The target is a RidA family protein from Pedobacter, or possibly one domain of it. The site is a mostly helical surface with adjoining loops, and the binder is an antibody Fv.

Target sequence: MDFKQTTMKKVKKSLLLLTLILFCSQAFAQQPAKAKKPFRDAVQAGGLLFVSGQLGLNSLVQGKDSFRDEVRNALGNVERILHENGLSLKNVVKVTVYLKKPKQFDVFNEVYLQQFSDPFPARTCVIVKDLVRHANIEISVVASTP

Starting design: VH: QVQLQESGPGLVKPSETLSLTCTVSGFSLSLYGIHWVRQAPGKGLEWLGVIYSSRDTSYNTPFTSRLTISVDTSKNQFSLKLSSVTAADTAVYYCARLATGFGGHWGQGTLVTVSS VL: EIVLTQSPDFQSVTPKEKVTITCRASQSVLFYLHWYQQKPDQSPKLLIKHASELESGIPSRFSGSGSGTDFTLTINSLEAEDAATYYCQQYYTSLWTFGQGTKLEIK

Modelled complex:
């Protein structure tokens, strides 16, 4: 009786370990290979999710409305990252916006108002000399988690 | 609250110019623009173009040579002019506020018939 | 131009049933998709904004889901007043496009 129970316990432990090893291997193998970078798309800390700066240089931005399309891409990239973390734009409490030219603010704000309404998040919007990859906009957000 | 009302002639002769106005209230023209959409009888919705709060315009490709959208802020009125009309331009015409994520405000629509 | 293809074009439905309408975009529109309801002789009425957000004053039996290219409008427990034509609309680019529409009728 004791020998049979002990043997089954050892088999169950071995199967559990194999299952965990296989699960970890499958989870690691299923993650897409991505270019290494010295930052994460999002970091959770203290009930908040911090989303790294997003550009809007998706390949579909062309023509006279290219800046509006660039803003939509940047906000959409933010939203994709929020969605991957179980959140939406409704959870955003802070928006930080970097623009290259003062004239871009009104156009940015037109697009921004398509995504945000009352109650609005806190917002910082500044004009900078240049942005990486010659972008015209960069957006980061902080969102609250449930 | 937000209101949009289209007005204009119900009948326009072929080759002439269709002129419509959209009278608006309840929102700031410095923040929001107006879209124009039409619907031929028994058909789906067709986007015509937009005027943004910046006064920039964008027109759907088939209409770039015939369509003008403008605004008179002193009258709270947006205008649509479509030149060289044919029977294919017979439709109900709507103005709609540029949809913020929460602002699907449409006018009631006005029927324009293009007929001799 | 971004083409939106709805399915089905037409559906005859019984009250209290669950109804699902799909919208497929020819390229990703991220989350930039609205759903509208249009009853005969009325202007379109916004139901679901930005893929999944229920518009204020719209009954909770309506819901939206999806992102990218594939979107779904769901009516959970259909009511007779829901007989209408439903349109998806993308605003990912400045050139708006609408789906061809899905007509729901009460059987």
């Amino acid at each position: 009786m004791d020998f049979k129970q002990t043997t089954m316990k050892k088999v169950k432990k071995s199967l559990l370990l194999l299952t965990l090893i296989l699960f970890c291997s499958q989870a690691f193998a299923q993650q897409p290979a991505k270019a290494k970078k010295p930052f994460r798309d999002a970091v959770q800390a203290g009930g908040l999710l911090f989303v790294s700066g997003q550009l809007g240089l998706n390949s579909l931005v062309q023509g006279k409305d290219s800046f509006r399309d660039e803003v939509r891409n940047a906000l959409g990239n933010v939203e994709r990252i929020l969605h991957e973390n179980g959140l939406s734009l409704k959870n955003v409490v802070k928006v930080t916006v970097y623009l290259k030219k003062p004239k871009q603010f009104d156009v940015f704000n037109e697009v921004y108002l398509q995504q945000f309404s009352d109650p609005f998040p806190a917002r910082t919007c500044v004009i900078v000399k240049d942005l990486v990859r010659h972008a015209n906009i960069e957006i980061s957000v902080v969102a609250s988690t449930p | 609250q937000v209101q949009l009302q289209e007005s204009g002639p119900g009948l326009v002769k072929p080759s002439e110019t269709l002129s419509l106005t959209c009278t608006v209230s309840g929102f700031s023209l410095s923040l929001y623009g107006i879209h124009w959409v039409r619907q031929a009888p028994g058909k789906g919705l067709e986007w015509l173009g937009v005027i943004y709060s910046s006064r920039d315009t964008s027109y759907n490709t088939p209409f770039t040579s015939r369509l003008t959208i403008s605004v008179d802020t002193s009258k709270n009125q947006f205008s649509l002019k479509l030149s060289s009309v044919t029977a294919a331009d017979t439709a109900v015409y709507y103005c709609a506020r540029l949809a913020t994520g929460f602002g699907g405000h449409w006018g009631q629509g006005t029927l324009v018939t293009v007929s001799s | 131009e971004i083409v939106l293809t709805q399915s089905p074009d037409f559906q005859s439905v019984t009250p209290k049933e669950k109804v699902t309408i799909t919208c497929r975009a020819s390229q990703s529109v991220l989350f930039y998709l609205h759903w509208y309801q249009q009853k005969p002789d009325q202007s379109p009425k916004l139901l679901i904004k930005h893929a999944s957000e229920l518009e204020s004053g719209i009954p909770s039996r309506f819901s939206g889901s999806g992102s990218g290219t594939d979107f779904t409008l769901t009516i959970n427990s259909l009511e007779a007043e829901d007989a209408a034509t439903y349109y998806c609309q993308q605003y990912y680019t400045s050139l708006w496009t609408f789906g061809q529409g899905t007509k729901l009728e009460i059987k």

Residues are numbered sequentially along each chain, not by an antibody scheme. The site includes a charged stretch of the target (D65, R68, R72, E79) and a helix carrying E110, L113, Q114 and Q115. All structures and binding outcomes here are computational estimates, and none has been measured. Each variant is made from, and compared with, the incumbent, the best design up to that point.

The first variant combines heavy-chain Y52F and G101D and is predicted to bind worse than the starting design. Heavy-chain Y52, in CDR-H2, rests against target R68 and E110, while G101, in CDR-H3, only grazes target Q114. The variant cannot be placed reliably on the target. Losing the tyrosine hydroxyl or adding a charged side chain at the glycine could each be responsible.

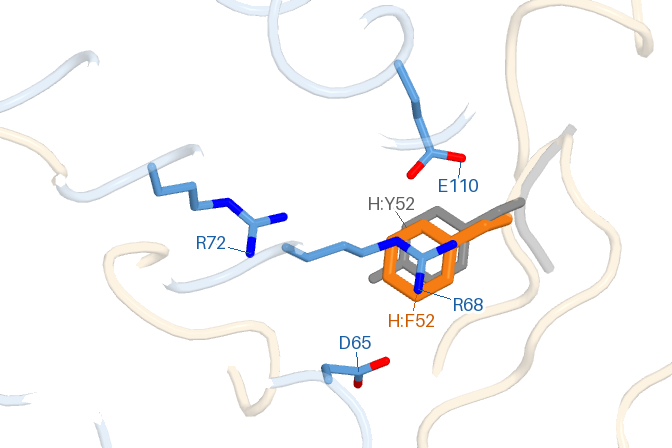
Heavy-chain Y52F, with the old side chain in gray, the new one in orange, and target D65, R68, R72 and E110 in blue. Throughout, dashed lines are the polar contacts of just the one model drawn; the text follows the consensus of the predictions, so the two can differ.

Light-chain Y92T, in CDR-L3, is computed to be unfavorable. The tyrosine lies against target N73 and hydrogen-bonds to it. Threonine is shorter and branches near the backbone, which may suit this loop poorly, but the variant's binding geometry is too uncertain to confirm that.

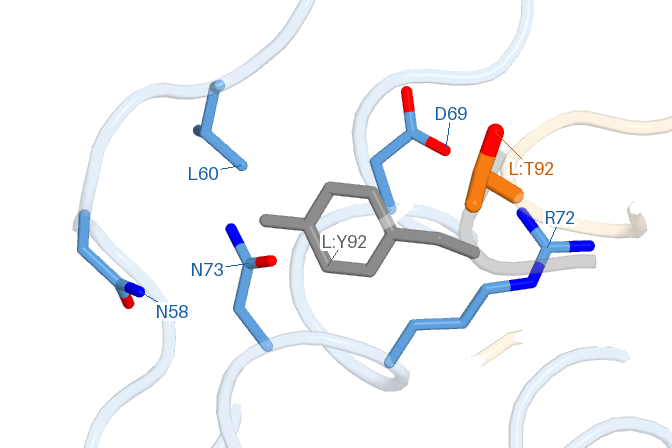
Light-chain Y92T beside target D69, R72 and N73.

With light-chain F31Y and Y32N, both in CDR-L1, the design comes out behind in the prediction. Light-chain F31 sits against target E79, R80 and H83. Its neighbor Y32 hydrogen-bonds to the backbone of target R72 and G76 and contacts those residues and Q115. The pair alters much of the loop's aromatic surface, but no dependable model results, and neither swap can be blamed alone.

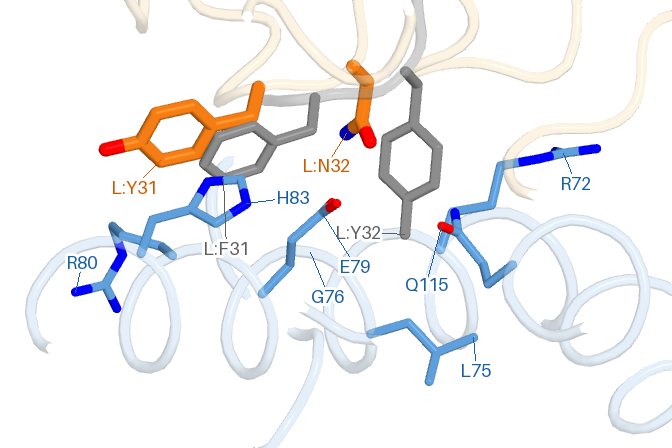
Light-chain F31Y and Y32N with target R72, G76, E79, R80, H83 and Q115.

For light-chain S94R, in CDR-L3, the predicted effect is negative. The serine hydrogen-bonds to target D65 and R72. The arginine's placement is unresolved, though a long, positive side chain could plausibly crowd and repel target R72. The starting design remains the incumbent.

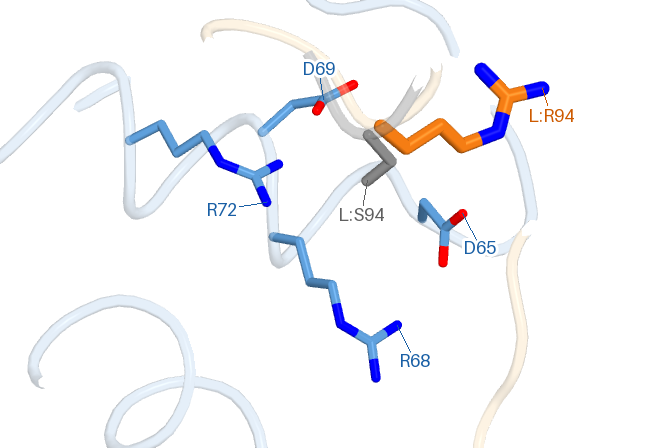
Light-chain S94R near target D65, R68, D69 and R72.

The variant with heavy-chain S54D, in CDR-H2, is predicted to bind far more tightly and becomes the incumbent. Serine hydrogen-bonds to target R68 and E110, whereas aspartate forms a salt bridge with R68. Target E110 meanwhile gains a backbone hydrogen bond from heavy-chain G33. Pairing a carboxylate with the positively charged arginine is the likely source of the gain.

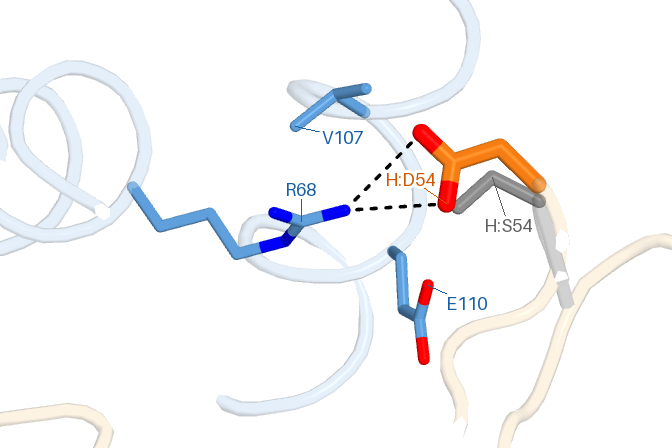
Heavy-chain S54D with target R68, V107 and E110.

Light-chain L30G, in CDR-L1, is computed to be strongly unfavorable. The leucine covers target G76, where the lack of a side chain lets a nonpolar group approach the helix closely. No trustworthy complex is obtained for the variant. Glycine presumably gives up that cover and may also loosen the loop.

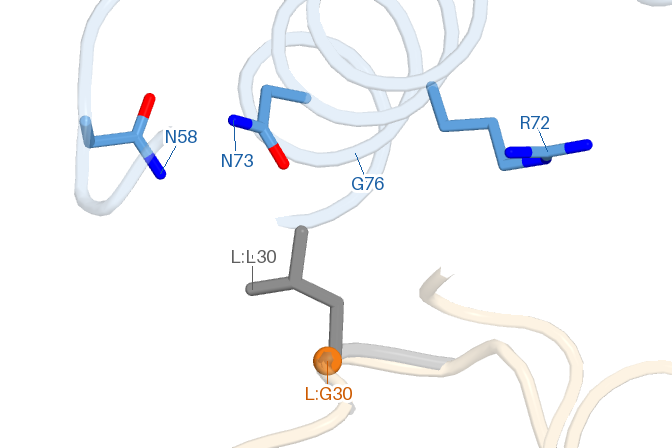
Light-chain L30G beside target R72, N73 and G76.

Together, light-chain Y32N and Y92A come out ahead in the prediction, and both are carried forward. In the incumbent, light-chain Y32 hydrogen-bonds to the backbone of target R72 and leans on R72 and Q115; the asparagine instead hydrogen-bonds to Q115. Light-chain Y92 hydrogen-bonds to target R72 and N73, while the alanine merely brushes R72.

Contacts also shift elsewhere. Heavy-chain L98 and T100 gain backbone hydrogen bonds with target Q114 and L113, respectively, and heavy-chain D54 meets target V107. Heavy-chain T57 and S58 lose their bonds to target K64 and D65, and light-chain F31 leaves target R80. The smaller side chains may let the Fv settle toward the helix carrying target Q114. Because Y32N with F31Y, and Y92T alone, fared worse on the starting light chain, the benefit probably depends on context and cannot be assigned to either swap.

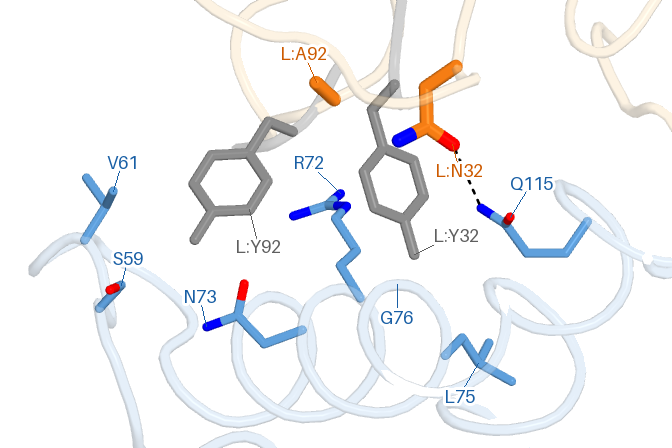
Light-chain Y32N and Y92A with target R72, N73, G76 and Q115.

A variant carrying light-chain H50Y and S94P is predicted to bind much more weakly. Light-chain H50, in CDR-L2, hydrogen-bonds to target E79 and Q115, and light-chain S94 to target R72. The new contacts cannot be established. Tyrosine may be too large to bridge as histidine does, and proline both removes a hydroxyl and constrains the backbone.

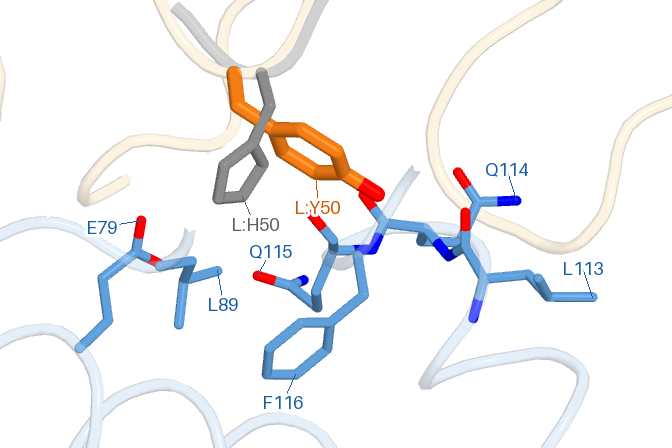
Light-chain H50Y, laid onto the earlier design's pose, with target E79, Q114 and Q115.

Heavy-chain Y52R with T57D has a large negative predicted effect. The ring of heavy-chain Y52 lies against target R68 and E110, while nearby T57 makes only marginal contact with target K64. Although the variant has no reliable placement, arginine could repel target R68 and disturb its salt bridge with heavy-chain D54. The contribution of T57D is unknown.

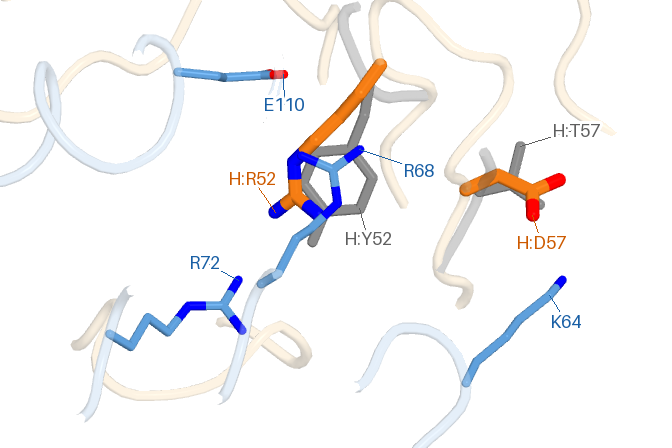
Heavy-chain Y52R and T57D, laid onto the earlier design's pose, with target K64, R68, R72 and E110.

Heavy-chain L31N and Y52E leave the design far behind in the prediction. Heavy-chain L31, in CDR-H1, only skims target N109 and E110, whereas the other swap again removes the ring from target R68 and E110. Glutamate might repel E110, but the modelled arrangement is uncertain. Every variant replacing heavy-chain Y52 fares worse, which suggests a preference for tyrosine, although each carries a second swap.

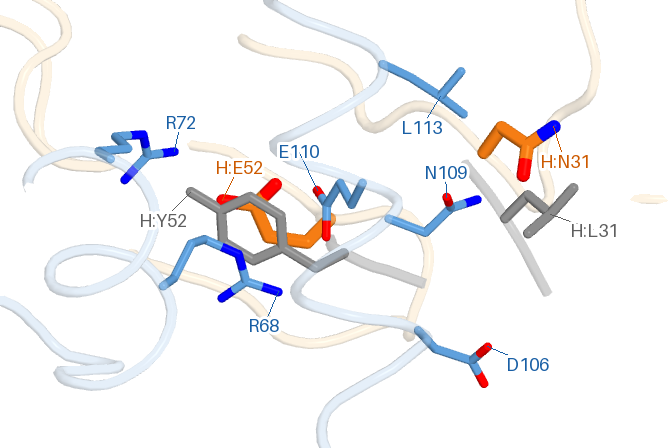
Heavy-chain L31N and Y52E with target R68, N109, E110 and L113.

The combination of heavy-chain G101I and light-chain T93G is predicted to bind far worse. Heavy-chain G101 now makes backbone-to-backbone hydrogen bonds with target L113 and F116, while light-chain T93 hardly reaches target R72. No convincing bound structure emerges. A branched isoleucine could obstruct the close backbone approach, and the new glycine could make CDR-L3 more flexible.

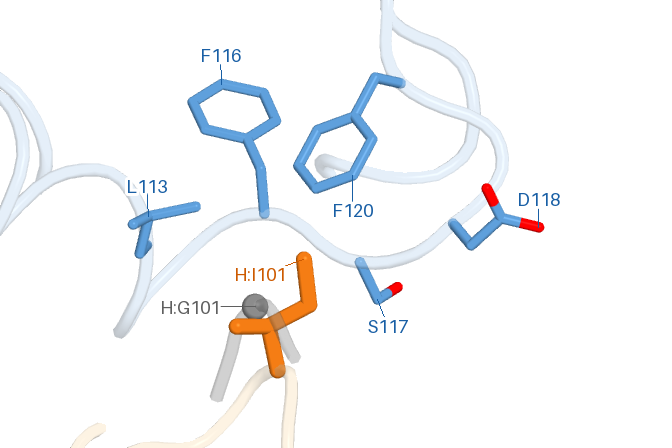
Heavy-chain G101I beside target L113, F116, S117 and F120.

Pairing heavy-chain G33Y with light-chain A92Y is computed to be highly unfavorable. Heavy-chain G33 makes a backbone hydrogen bond to target E110; tyrosine instead presses against E110 and bonds to the backbone of target D106. The restored light-chain Y92 recovers its bonds to target R72 and N73, as does heavy-chain T57 with target K64. However, heavy-chain Y32 and D54 lose contact with target L113 and V107, and light-chain H50 loses its bond to target Q115. The added bulk may displace the Fv from that helix, with the share of each swap unresolved.

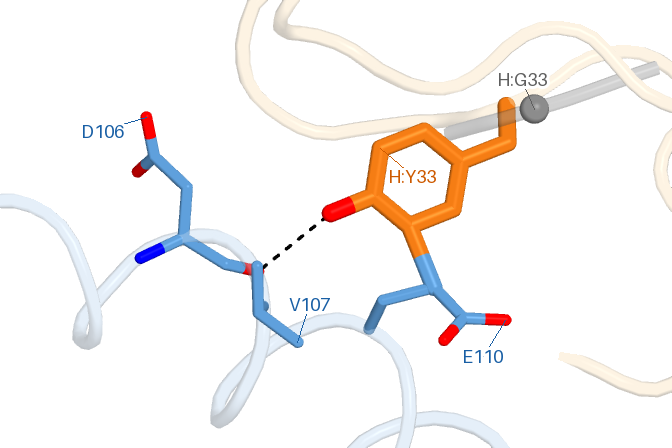
Heavy-chain G33Y with target D106, V107 and E110.

The variant with heavy-chain S30N and L31M, in CDR-H1, is predicted to bind better and takes over as the incumbent. Heavy-chain residue 30 only grazes target D106, before and after. At position 31, leucine's glancing contact with target N109 and E110 gives way to methionine resting against N109. This modest change does not reveal which swap matters.

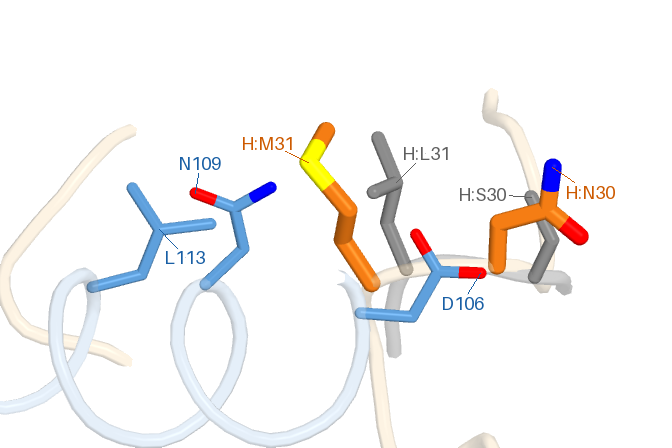
Heavy-chain S30N and L31M near target D106, N109 and L113.

Heavy-chain M31L leaves predicted binding about the same, so the incumbent keeps methionine. Leucine now contacts target N109, as methionine does, and also reaches L113. Either nonpolar residue therefore seems adequate. This points to heavy-chain S30N as the source of the preceding gain, although its own contacts do not explain why.

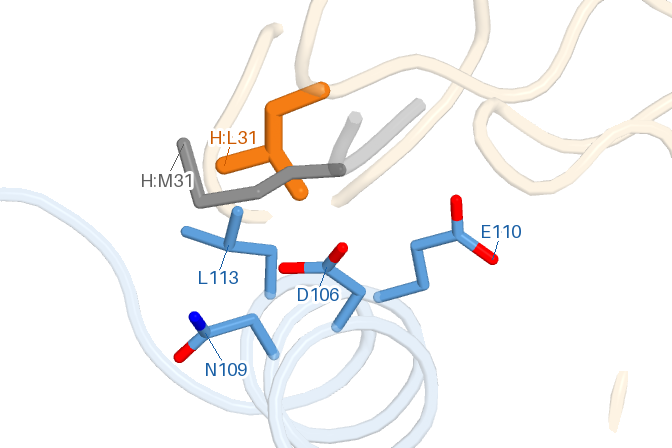
Heavy-chain M31L with target D106, N109, E110 and L113.

For heavy-chain L98S and A99T, in CDR-H3, the predicted effect is strongly negative. Heavy-chain L98 makes a backbone hydrogen bond to target Q114, and its neighbor A99 nestles against target L113. Serine and threonine keep only faint contact there, and heavy-chain M31 loses its packing against target N109. The more polar pair probably changes how the loop sits on the helix.

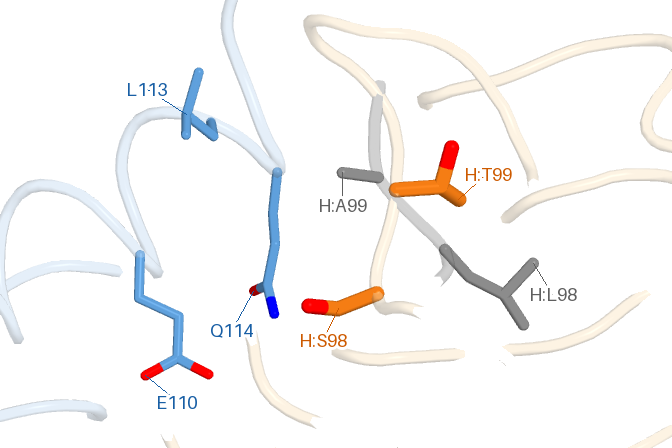
Heavy-chain L98S and A99T beside target E110, L113 and Q114.

The best design overall carries heavy-chain S30N, L31M and S54D with light-chain Y32N and Y92A. It is predicted to bind far better than the starting design, and its interface is modelled with confidence.

Final design: VH: QVQLQESGPGLVKPSETLSLTCTVSGFSLNMYGIHWVRQAPGKGLEWLGVIYSDRDTSYNTPFTSRLTISVDTSKNQFSLKLSSVTAADTAVYYCARLATGFGGHWGQGTLVTVSS VL: EIVLTQSPDFQSVTPKEKVTITCRASQSVLFNLHWYQQKPDQSPKLLIKHASELESGIPSRFSGSGSGTDFTLTINSLEAEDAATYYCQQYATSLWTFGQGTKLEIK

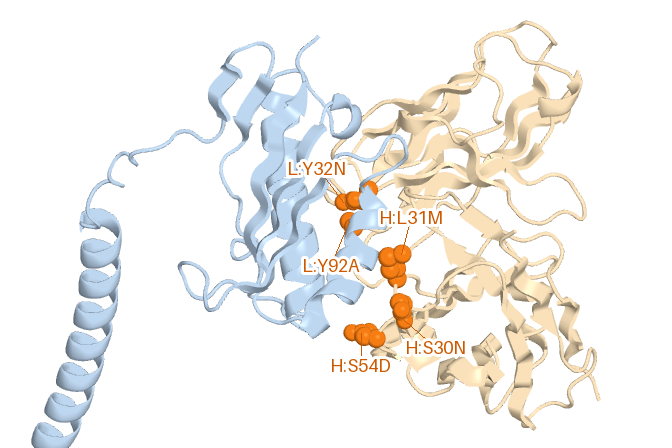
The whole final complex, with the target in pale blue, the binder in pale orange, and side chains that differ from the start as orange spheres.

Against this target, the predictions most clearly favor aspartate at heavy-chain 54, paired with target R68. They also support tyrosine at heavy-chain 52, against target R68 and E110. Along the helix from target N109 to Q115, they favor a close backbone approach, with glycine at heavy-chain 33 and 101 and nonpolar leucine and alanine at 98 and 99, although these positions were varied only in pairs. Asparagine is preferred at heavy-chain 30, with either methionine or leucine at 31.

On the light chain, the predictions favor leucine at 30 over target G76 and a small hydrogen-bonding serine at 94 beside target R72. Paired swaps support keeping light-chain F31 and H50 against target E79, and combining asparagine at light-chain 32 with alanine at 92. The changes to avoid appear to be adding bulk at the interface glycines, placing positive charge near target R68 or R72, and stripping nonpolar cover from target G76 or L113.